The target is the ribonuclease VapC from Actinomycetes.

Target sequence: MIVIDSGPLVAAINVRDDHHASCAHLLRSHPGPLLVPATVVTEVCQLVEKRQGSKAEAAFLNSFGNGLVLVDLTNEDLSRMGDLVATYASLPLGAVDASVISIAERLGLSQVATLDRRHFTVVRPRHLDALTLLPGQL

Starting minibinder sequence: MTYYQQLRDLMIRLWELLFKYPNPDPSEAEEREFRRQEAEIVRQFRIVRPLLEANLARRAEGGPPDNNQ

The predicted pose of the binder on its target:
């Protein structure tokens, strides 16, 4: 299982993105499931709507149950996200990134798909020494 | 390729198609070609999705898995 941040999804939707090929390959080839936090759904929708329009946004939403798996937030996640955002205010760590970390911690997952390697390298998850970030460094 | 991987391939192919034809005012030819390619992807979803669901139902009941996972 892997938790998916917004970056790889946006890149896989945009054929001209410099990271399109690596992110599309990751989503095709990973044994899965591909877990997408509800926070990430909203962020991807906002970016895709602005850049590509409502047809692309609808196709992304219709991918849930057809390749993507939604993960809802719990009250425990929101409490943990508050702690993370406060601890890493100097980055700053955003609520979306904090939700990815909280879900990885709660589900005991080691893998995160992200293009923001700096933020996810700096943050120390409480369940492992480090998260494995995919796609790998170029 | 497993049925789950086939669904993800179809998902990405649909995203790539929508990027190729993203405009709000396509020509008639662009709209026809988009609909033709979209219909083929949707047809393949309609084939693969029930096969995955049947395979998952067999696994939940302890039956042998389909060899084309």

All structures and binding changes described here are computational predictions, not experimental observations.

Problem: Each candidate is compared with the baseline, the best design so far, initially the starting sequence. In the binder's first helix, Ile12 rests against target Ala24, Leu27 and Arg28, while Glu16 touches target Val15, hydrogen-bonds to His20 and forms a salt bridge with Arg28. In its second helix, Arg49 hydrogen-bonds to target Asn66. True or false: Ile12Lys/Glu16Lys/Arg49Asp would boost predicted affinity.

Solution: False; predicted affinity drops sharply, and no reliable pose emerges. Two lysines near target Arg28 may be repelled, but no single edit can be blamed.

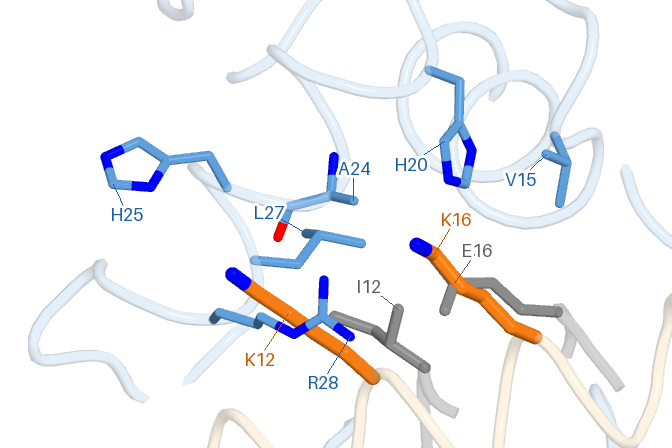
Ile12Lys/Glu16Lys overlaid on the baseline pose near target His20, Ala24 and Arg28, with old side chains gray, new ones orange and target residues blue. Dashes in these pictures mark polar contacts in a single prediction; a bond that most other predictions lack is treated as absent in the text.

Problem: On the first helix, binder Tyr4 touches target Pro33, Leu7 touches target Asn66, and Ile12 meets the target helix bearing Leu27. Is predicted binding diminished in the Tyr4Phe/Leu7Lys/Ile12Lys candidate?

Solution: Yes, greatly diminished, and the binder cannot be placed with confidence. Putting charges at two nonpolar contact positions is a plausible cause.

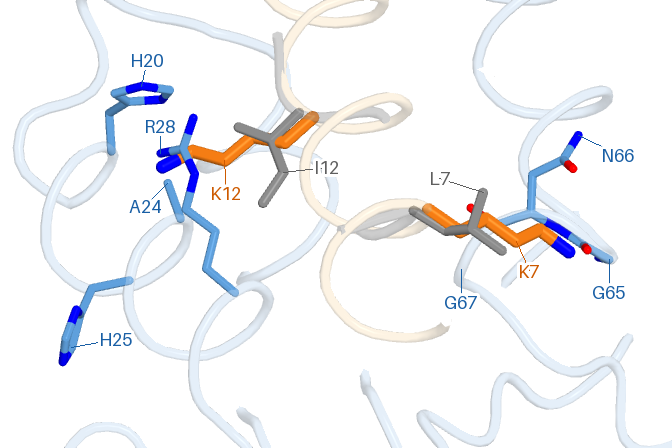
Leu7Lys/Ile12Lys overlaid on the baseline pose near target Ala24, Arg28 and Asn66.

Problem: Binder Trp15, on the first helix, nestles against target Ala12, Ile13, Leu27 and Leu68 and hydrogen-bonds to Ser63. Does the Trp15His candidate hold the target more tightly?

Solution: Seemingly not; its predicted grip stays similar. His15 meets target Ile13, Ala56, Ala59 and Phe60. Binder Glu16 loses target His20, while binder Thr2 gains a hydrogen bond to the backbone of target Pro31. Gains may offset losses, and the baseline keeps tryptophan.

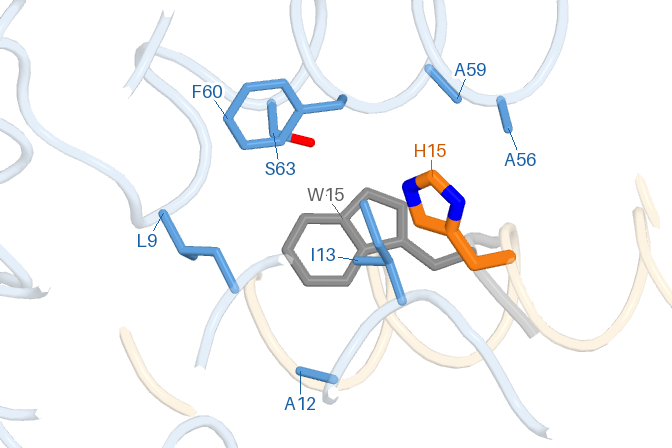
Trp15His among target Ile13, Ala59, Phe60 and Ser63.

Problem: Binder Arg13, on the first helix, only grazes target Arg28. Is Arg13Lys neutral as far as binding goes?

Solution: Yes, it is predicted to be neutral and is not kept. Lysine preserves both the charge and the glancing contact, which probably explains the tie.

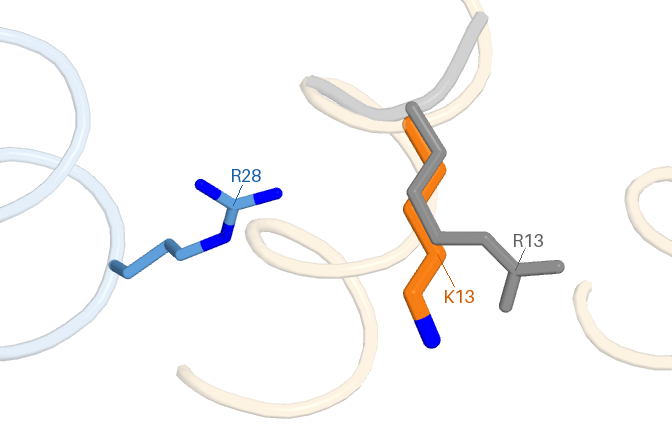
Arg13Lys beside target Arg28.

Problem: On the first helix, binder Arg8 hydrogen-bonds to the backbone of target Leu27 and His30 and touches Leu34 and Gly67. Binder Phe19 covers target Asn14, Val15, Arg16 and Gln52, and Arg49 bonds to target Asn66. True or false: Arg8Asp/Phe19Asp/Arg49Val would raise affinity.

Solution: False; computed affinity falls steeply, with no dependable pose. Giving up two hydrogen-bonding arginines and an aromatic ring together may remove too much support.

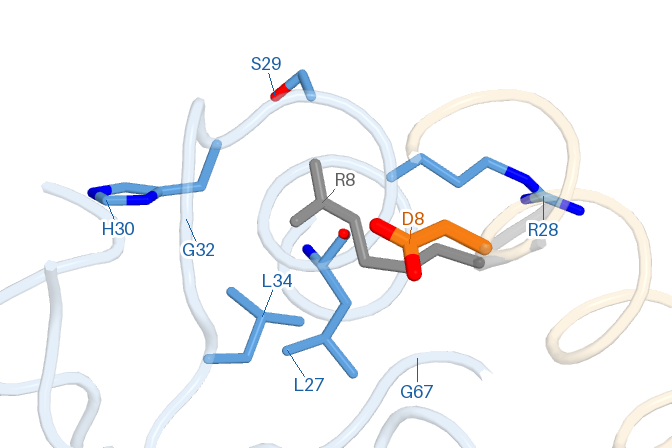
Arg8Asp overlaid on the baseline pose near target Leu27, Arg28 and His30.

Problem: Binder Ile12 lies against target Ala24, Leu27 and Arg28. Is binding diminished in the Ile12Tyr candidate?

Solution: Yes, predicted binding is diminished. Tyr12 keeps target Ala24 and Arg28 but loses Leu27. Binder Arg8, Trp15 and Glu16 also shed contacts, although Tyr4 gains hydrogen bonds to the target backbone. The large ring probably fits this helix surface less snugly than isoleucine.

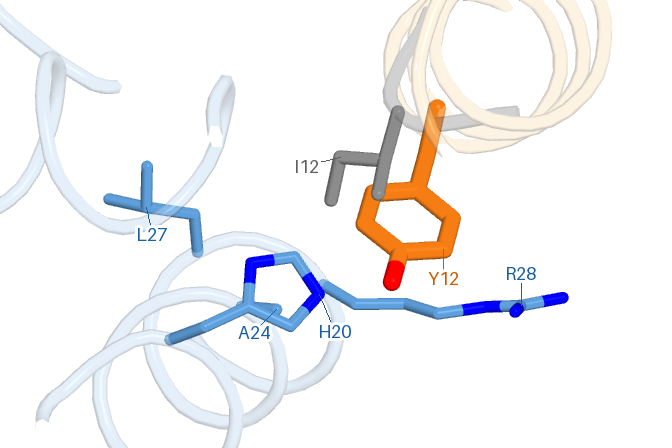
Ile12Tyr facing target Ala24, Leu27 and Arg28.

Problem: Binder Leu7 leans on Asn66 in a target loop. Does the Leu7Lys candidate hold on more tightly?

Solution: Seemingly not; its modelled grip loosens. Lys7 still touches target Asn66 and adds a hydrogen bond to the Gly65 backbone, so the contacts do not explain the loss. Partly shielding a charge from water may cost more than the bond returns.

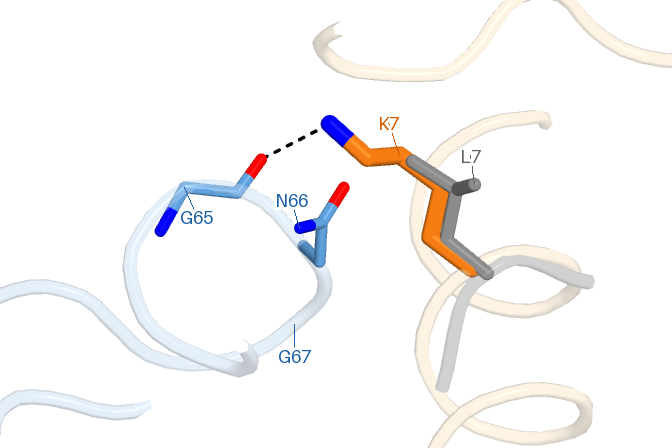
Leu7Lys beside target Gly65, Asn66 and Gly67.

Problem: Binder Ile12 and Trp15 cover nonpolar target surface around Leu27, while Glu31, on the second helix, makes no lasting contact. Is Ile12Leu/Trp15Val/Glu31Trp neutral for binding?

Solution: No, it is predicted to be highly detrimental, and the pose is uncertain. Valine may be too small to replace a ring at position 15, though the other edits could contribute.

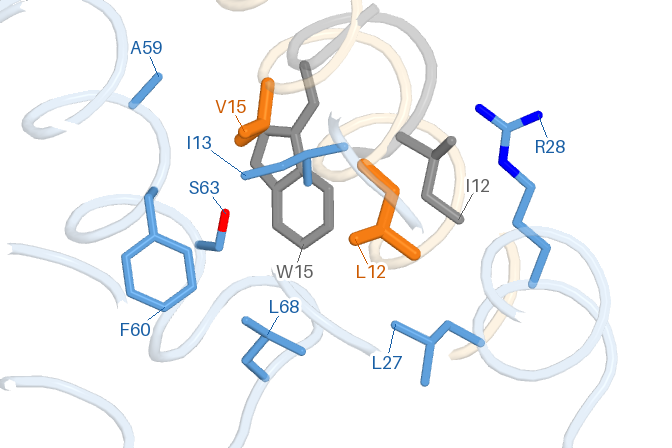
Ile12Leu/Trp15Val near target Ile13, Leu27, Phe60 and Leu68.

Problem: Binder Arg8 reaches the target backbone at Leu27 and His30 and lies against Leu34 and Gly67. True or false: Arg8Glu would boost affinity.

Solution: True, predicted affinity goes up, and this candidate becomes the baseline. Glu8 gives up the backbone hydrogen bonds and touches target Arg28 and Leu34. Binder Tyr4 gains target Gly32, and binder Gln5 gains target Ser29 and His30. Removing a long, positive side chain near target Arg28 may let the start of the helix settle closer.

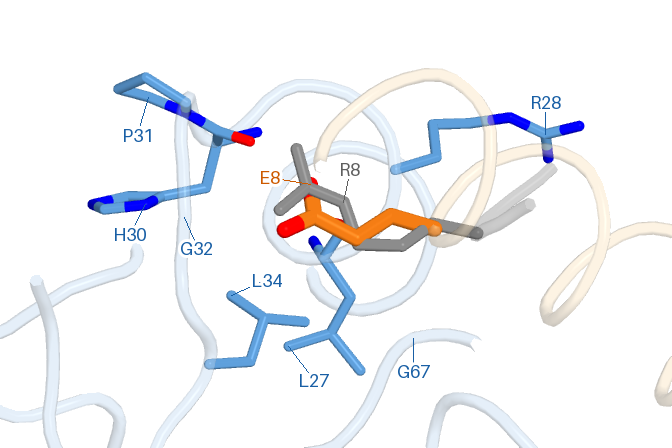
Arg8Glu near target Arg28, His30 and Leu34.

Problem: Binder Glu8 touches target Arg28 and Leu34, binder loop residue Asn23 has no stable contact, and Phe45 on the second helix meets target Asn66. Is binding diminished in the Glu8Gly/Asn23Ser/Phe45Gln candidate?

Solution: No; predicted binding is enhanced, and all three edits join the baseline. Gly8 only skims the target, Ser23 stays free, and Gln45 keeps target Asn66, against which binder Leu7 also gains contact. Less crowding at position 8 or a polar partner for Asn66 could help, but neither is isolated.

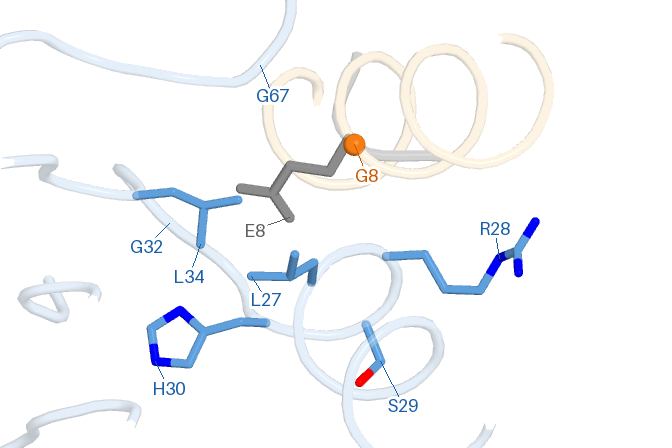
Glu8Gly near target Leu27, Arg28, Leu34 and Gly67.

Problem: Binder Phe19 lies across target Asn14, Val15, Arg16 and Gln52. Does the Phe19Tyr candidate hold the target more tightly?

Solution: Seemingly not; its computed grip is similar, and phenylalanine stays. Tyrosine keeps those contacts and adds a hydrogen bond to target Asn14, which may merely replace one with water.

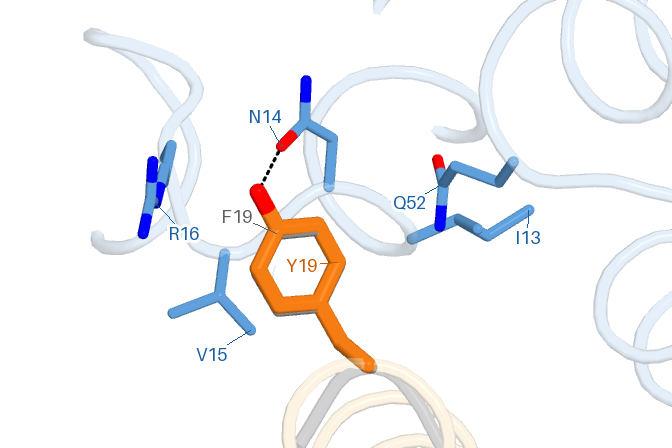
Phe19Tyr against target Asn14, Val15, Arg16 and Gln52.

Problem: Binder Gln45 rests on target Asn66. Is Gln45Met a neutral edit for binding?

Solution: Yes, it is neutral in the prediction, so glutamine remains. Met45 also touches Asn66, and binder Thr2 gains a hydrogen bond to the backbone of target Pro31. The contact at position 45 apparently does not require an amide.

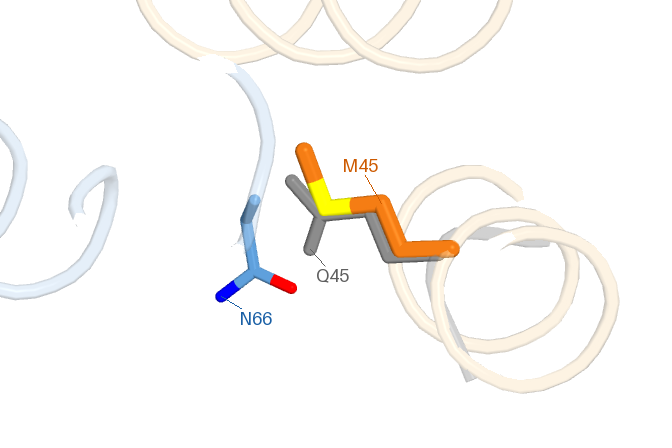
Gln45Met beside target Asn66.

Problem: Binder Glu38, on the second helix, has no persistent target contact. True or false: Glu38Met would boost affinity.

Solution: False; predicted affinity stays level, and the baseline stands. Binder Trp15 loses touch with target Leu9, but Met38 itself is probably too distant to matter.

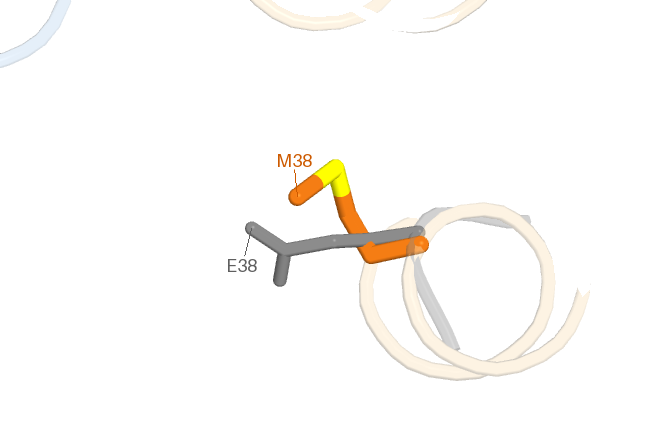
Glu38Met, with no target residue near enough to draw.

Problem: Binder Gly8 brushes target Leu27, Arg28 and Gly67, while binder Gln45 and Arg49 engage target Asn66. Is binding diminished in the Gly8Asp/Gln45His/Arg49Pro candidate?

Solution: Yes, predicted binding is severely diminished, and the binder sits differently. Asp8 now grazes target Gln52, Lys55 and Ala56, His45 loses steady contact, and Pro49 meets target Arg16. Proline may distort the second helix as well as removing the Asn66 hydrogen bond, though its share is unknown.

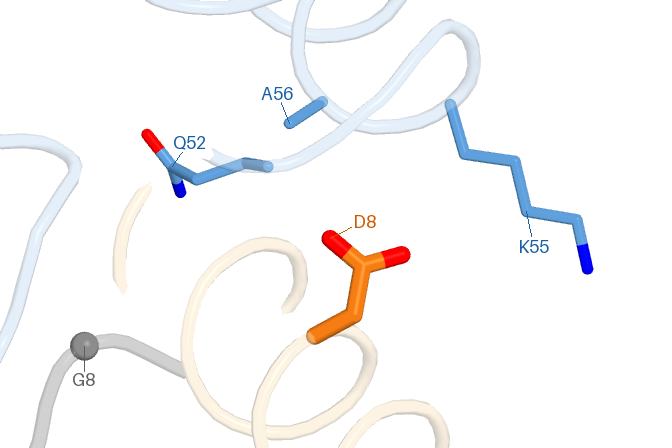
Gly8Asp near target Gln52, Lys55 and Ala56, with the baseline binder overlaid on the candidate's pose.

Problem: The ring of binder Phe19 spans target Asn14, Val15, Arg16 and Gln52. Does the Phe19Asp candidate hold on more tightly?

Solution: Seemingly not; its predicted grip is much the same, and the edit is not kept. Asp19 touches target Asn14 and Val15 and hydrogen-bonds to Gln52 and the Val15 backbone. Polar bonds appear to substitute for ring packing, suggesting that this edit alone does not explain the Arg8Asp/Phe19Asp/Arg49Val result.

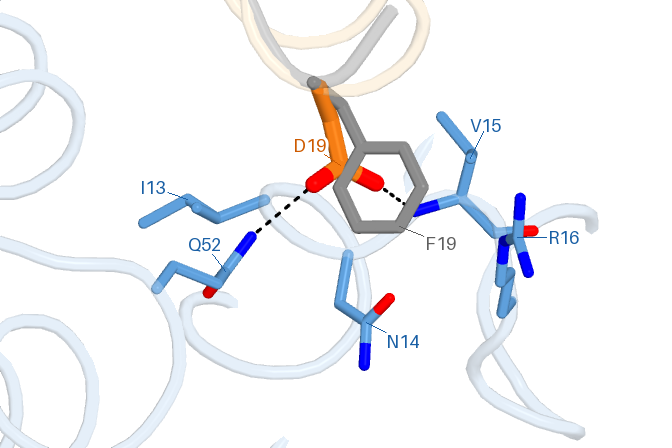
Phe19Asp near target Asn14, Val15 and Gln52.

Problem: In the baseline, binder Leu18, late in the first helix, makes only faint contact with target Ala59. Is Leu18Val neutral for binding?

Solution: No, it is predicted to be beneficial and enters the baseline. Val18 sits against target Lys55 and Ala56. Binder Trp15 gains contact with target Leu27 and Ala59, and binder Tyr21 reaches target Lys55. The shorter side chain probably lets its neighbors approach more closely.

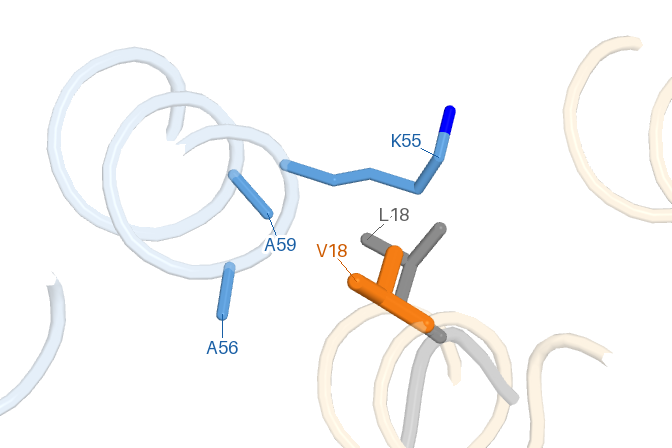
Leu18Val facing target Lys55, Ala56 and Ala59.

Problem: Binder Tyr4 touches target Gly32 and Pro33, Met11 fits among target Leu27, Ser63, Gly67 and Leu68, and Phe19 covers the target loop around Val15. True or false: Tyr4Ile/Met11Trp/Phe19Gln would raise affinity.

Solution: False; predicted affinity plunges, leaving no trustworthy pose. Since position 19 tolerates varied side chains, likelier causes are rigid tryptophan crowding the methionine site or loss of the Tyr4 ring, neither tested alone.

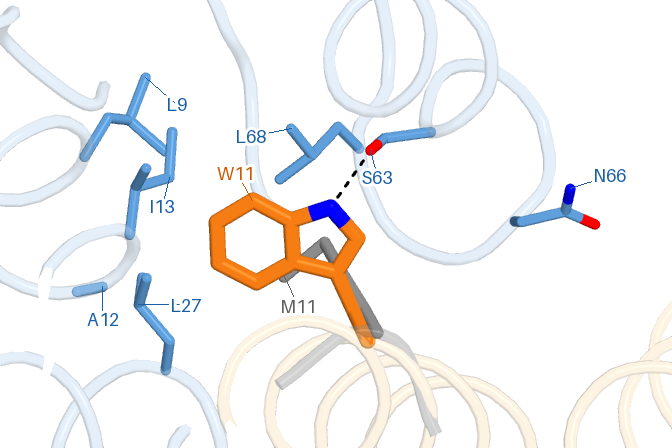
Met11Trp among target Leu27, Ser63 and Leu68.

Problem: Binder Thr2, in the opening loop, grazes target Pro31, Tyr4 lies on target Gly32 and Pro33, and Gln45 meets target Asn66. Is binding diminished in the Thr2Arg/Tyr4Trp/Gln45Lys candidate?

Solution: Yes, computed binding is much diminished. Trp4 adds target Val69, but Arg2 finds no steady partner and Lys45 scarcely reaches Asn66. Binder Phe19 and Tyr21 lose target Gln52 and Lys55, respectively, so the edits together may tilt the first helix.

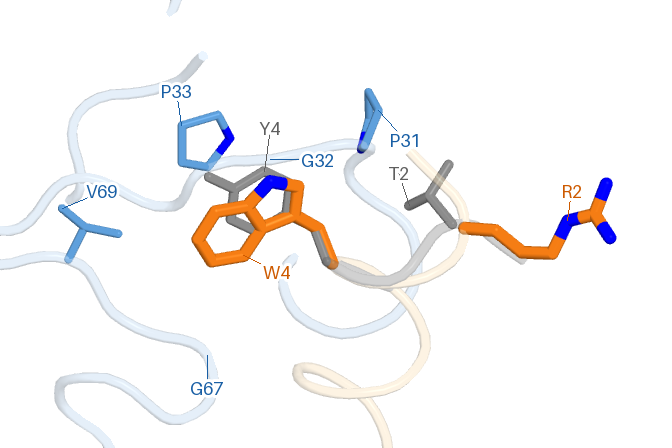
Thr2Arg/Tyr4Trp near target Pro31, Gly32, Pro33 and Val69.

Problem: Binder Phe19 covers target Asn14 through Arg16 and Gln52, while binder Gln45 touches target Asn66 and Arg49 hydrogen-bonds to it. Is Phe19Glu/Gln45His/Arg49Ile neutral for binding?

Solution: No, it is predicted to be strongly detrimental. Glu19 hydrogen-bonds to target Gln52 and the Val15 backbone, and His45 to the target Asn66 backbone. However, Ile49 only brushes that loop, and binder Glu16 loses packing against target His20. Losing Arg49 may matter, but it is never edited alone.

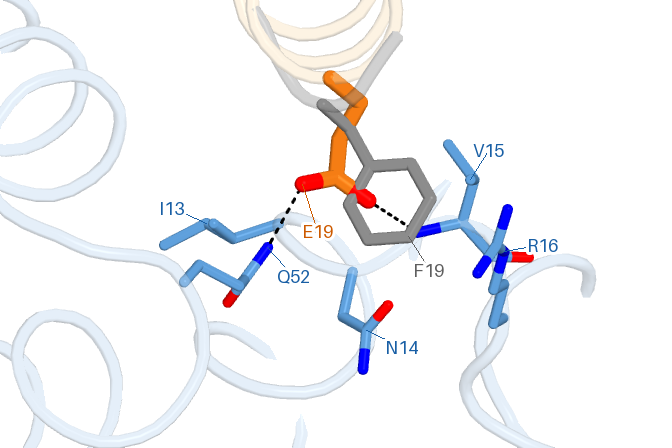
Phe19Glu near target Val15, Arg16 and Gln52.

The best design overall carries Arg8Gly/Leu18Val/Asn23Ser/Phe45Gln and is predicted to bind far better than the start.

Final sequence: MTYYQQLGDLMIRLWELVFKYPSPDPSEAEEREFRRQEAEIVRQQRIVRPLLEANLARRAEGGPPDNNQ

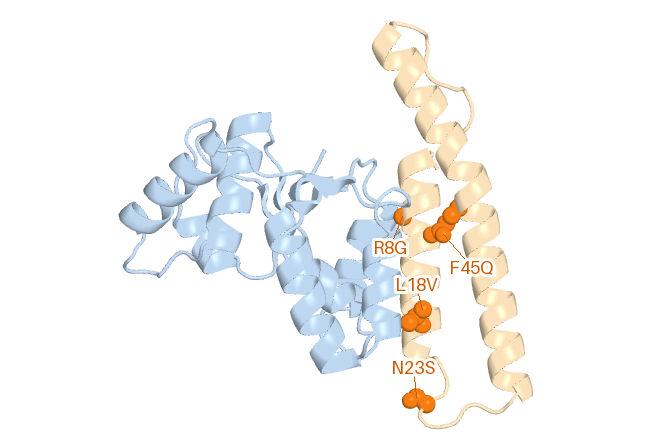
The final complex, with the target pale blue, the binder pale orange and side chains that differ from the start as orange spheres.

Against this target, the predictions favor a helix presenting nonpolar Met11, Ile12 and Trp15 to the surface around target Ile13, Leu27 and Leu68, with histidine tolerated at 15. Alongside, acidic binder Asp9 and Glu16 pair with target Arg28 and His20. Compact valine is preferred to leucine at 18, and position 8 does better without arginine, ending as glycine. Position 19 accepts either an aromatic ring or a hydrogen-bonding aspartate.

At the edges, the favored design lays Tyr4 on target Pro33 and surrounds target Asn66 with Leu7, Arg49 and Gln45, where methionine serves about as well. The predictions argue against lysine at 7 and tyrosine at 12. Less certainly, because these edits occur only in combinations, they also disfavor lysine at 12 or 16, tryptophan at 11, valine at 15, aspartate at 8, and replacing Tyr4 or Arg49.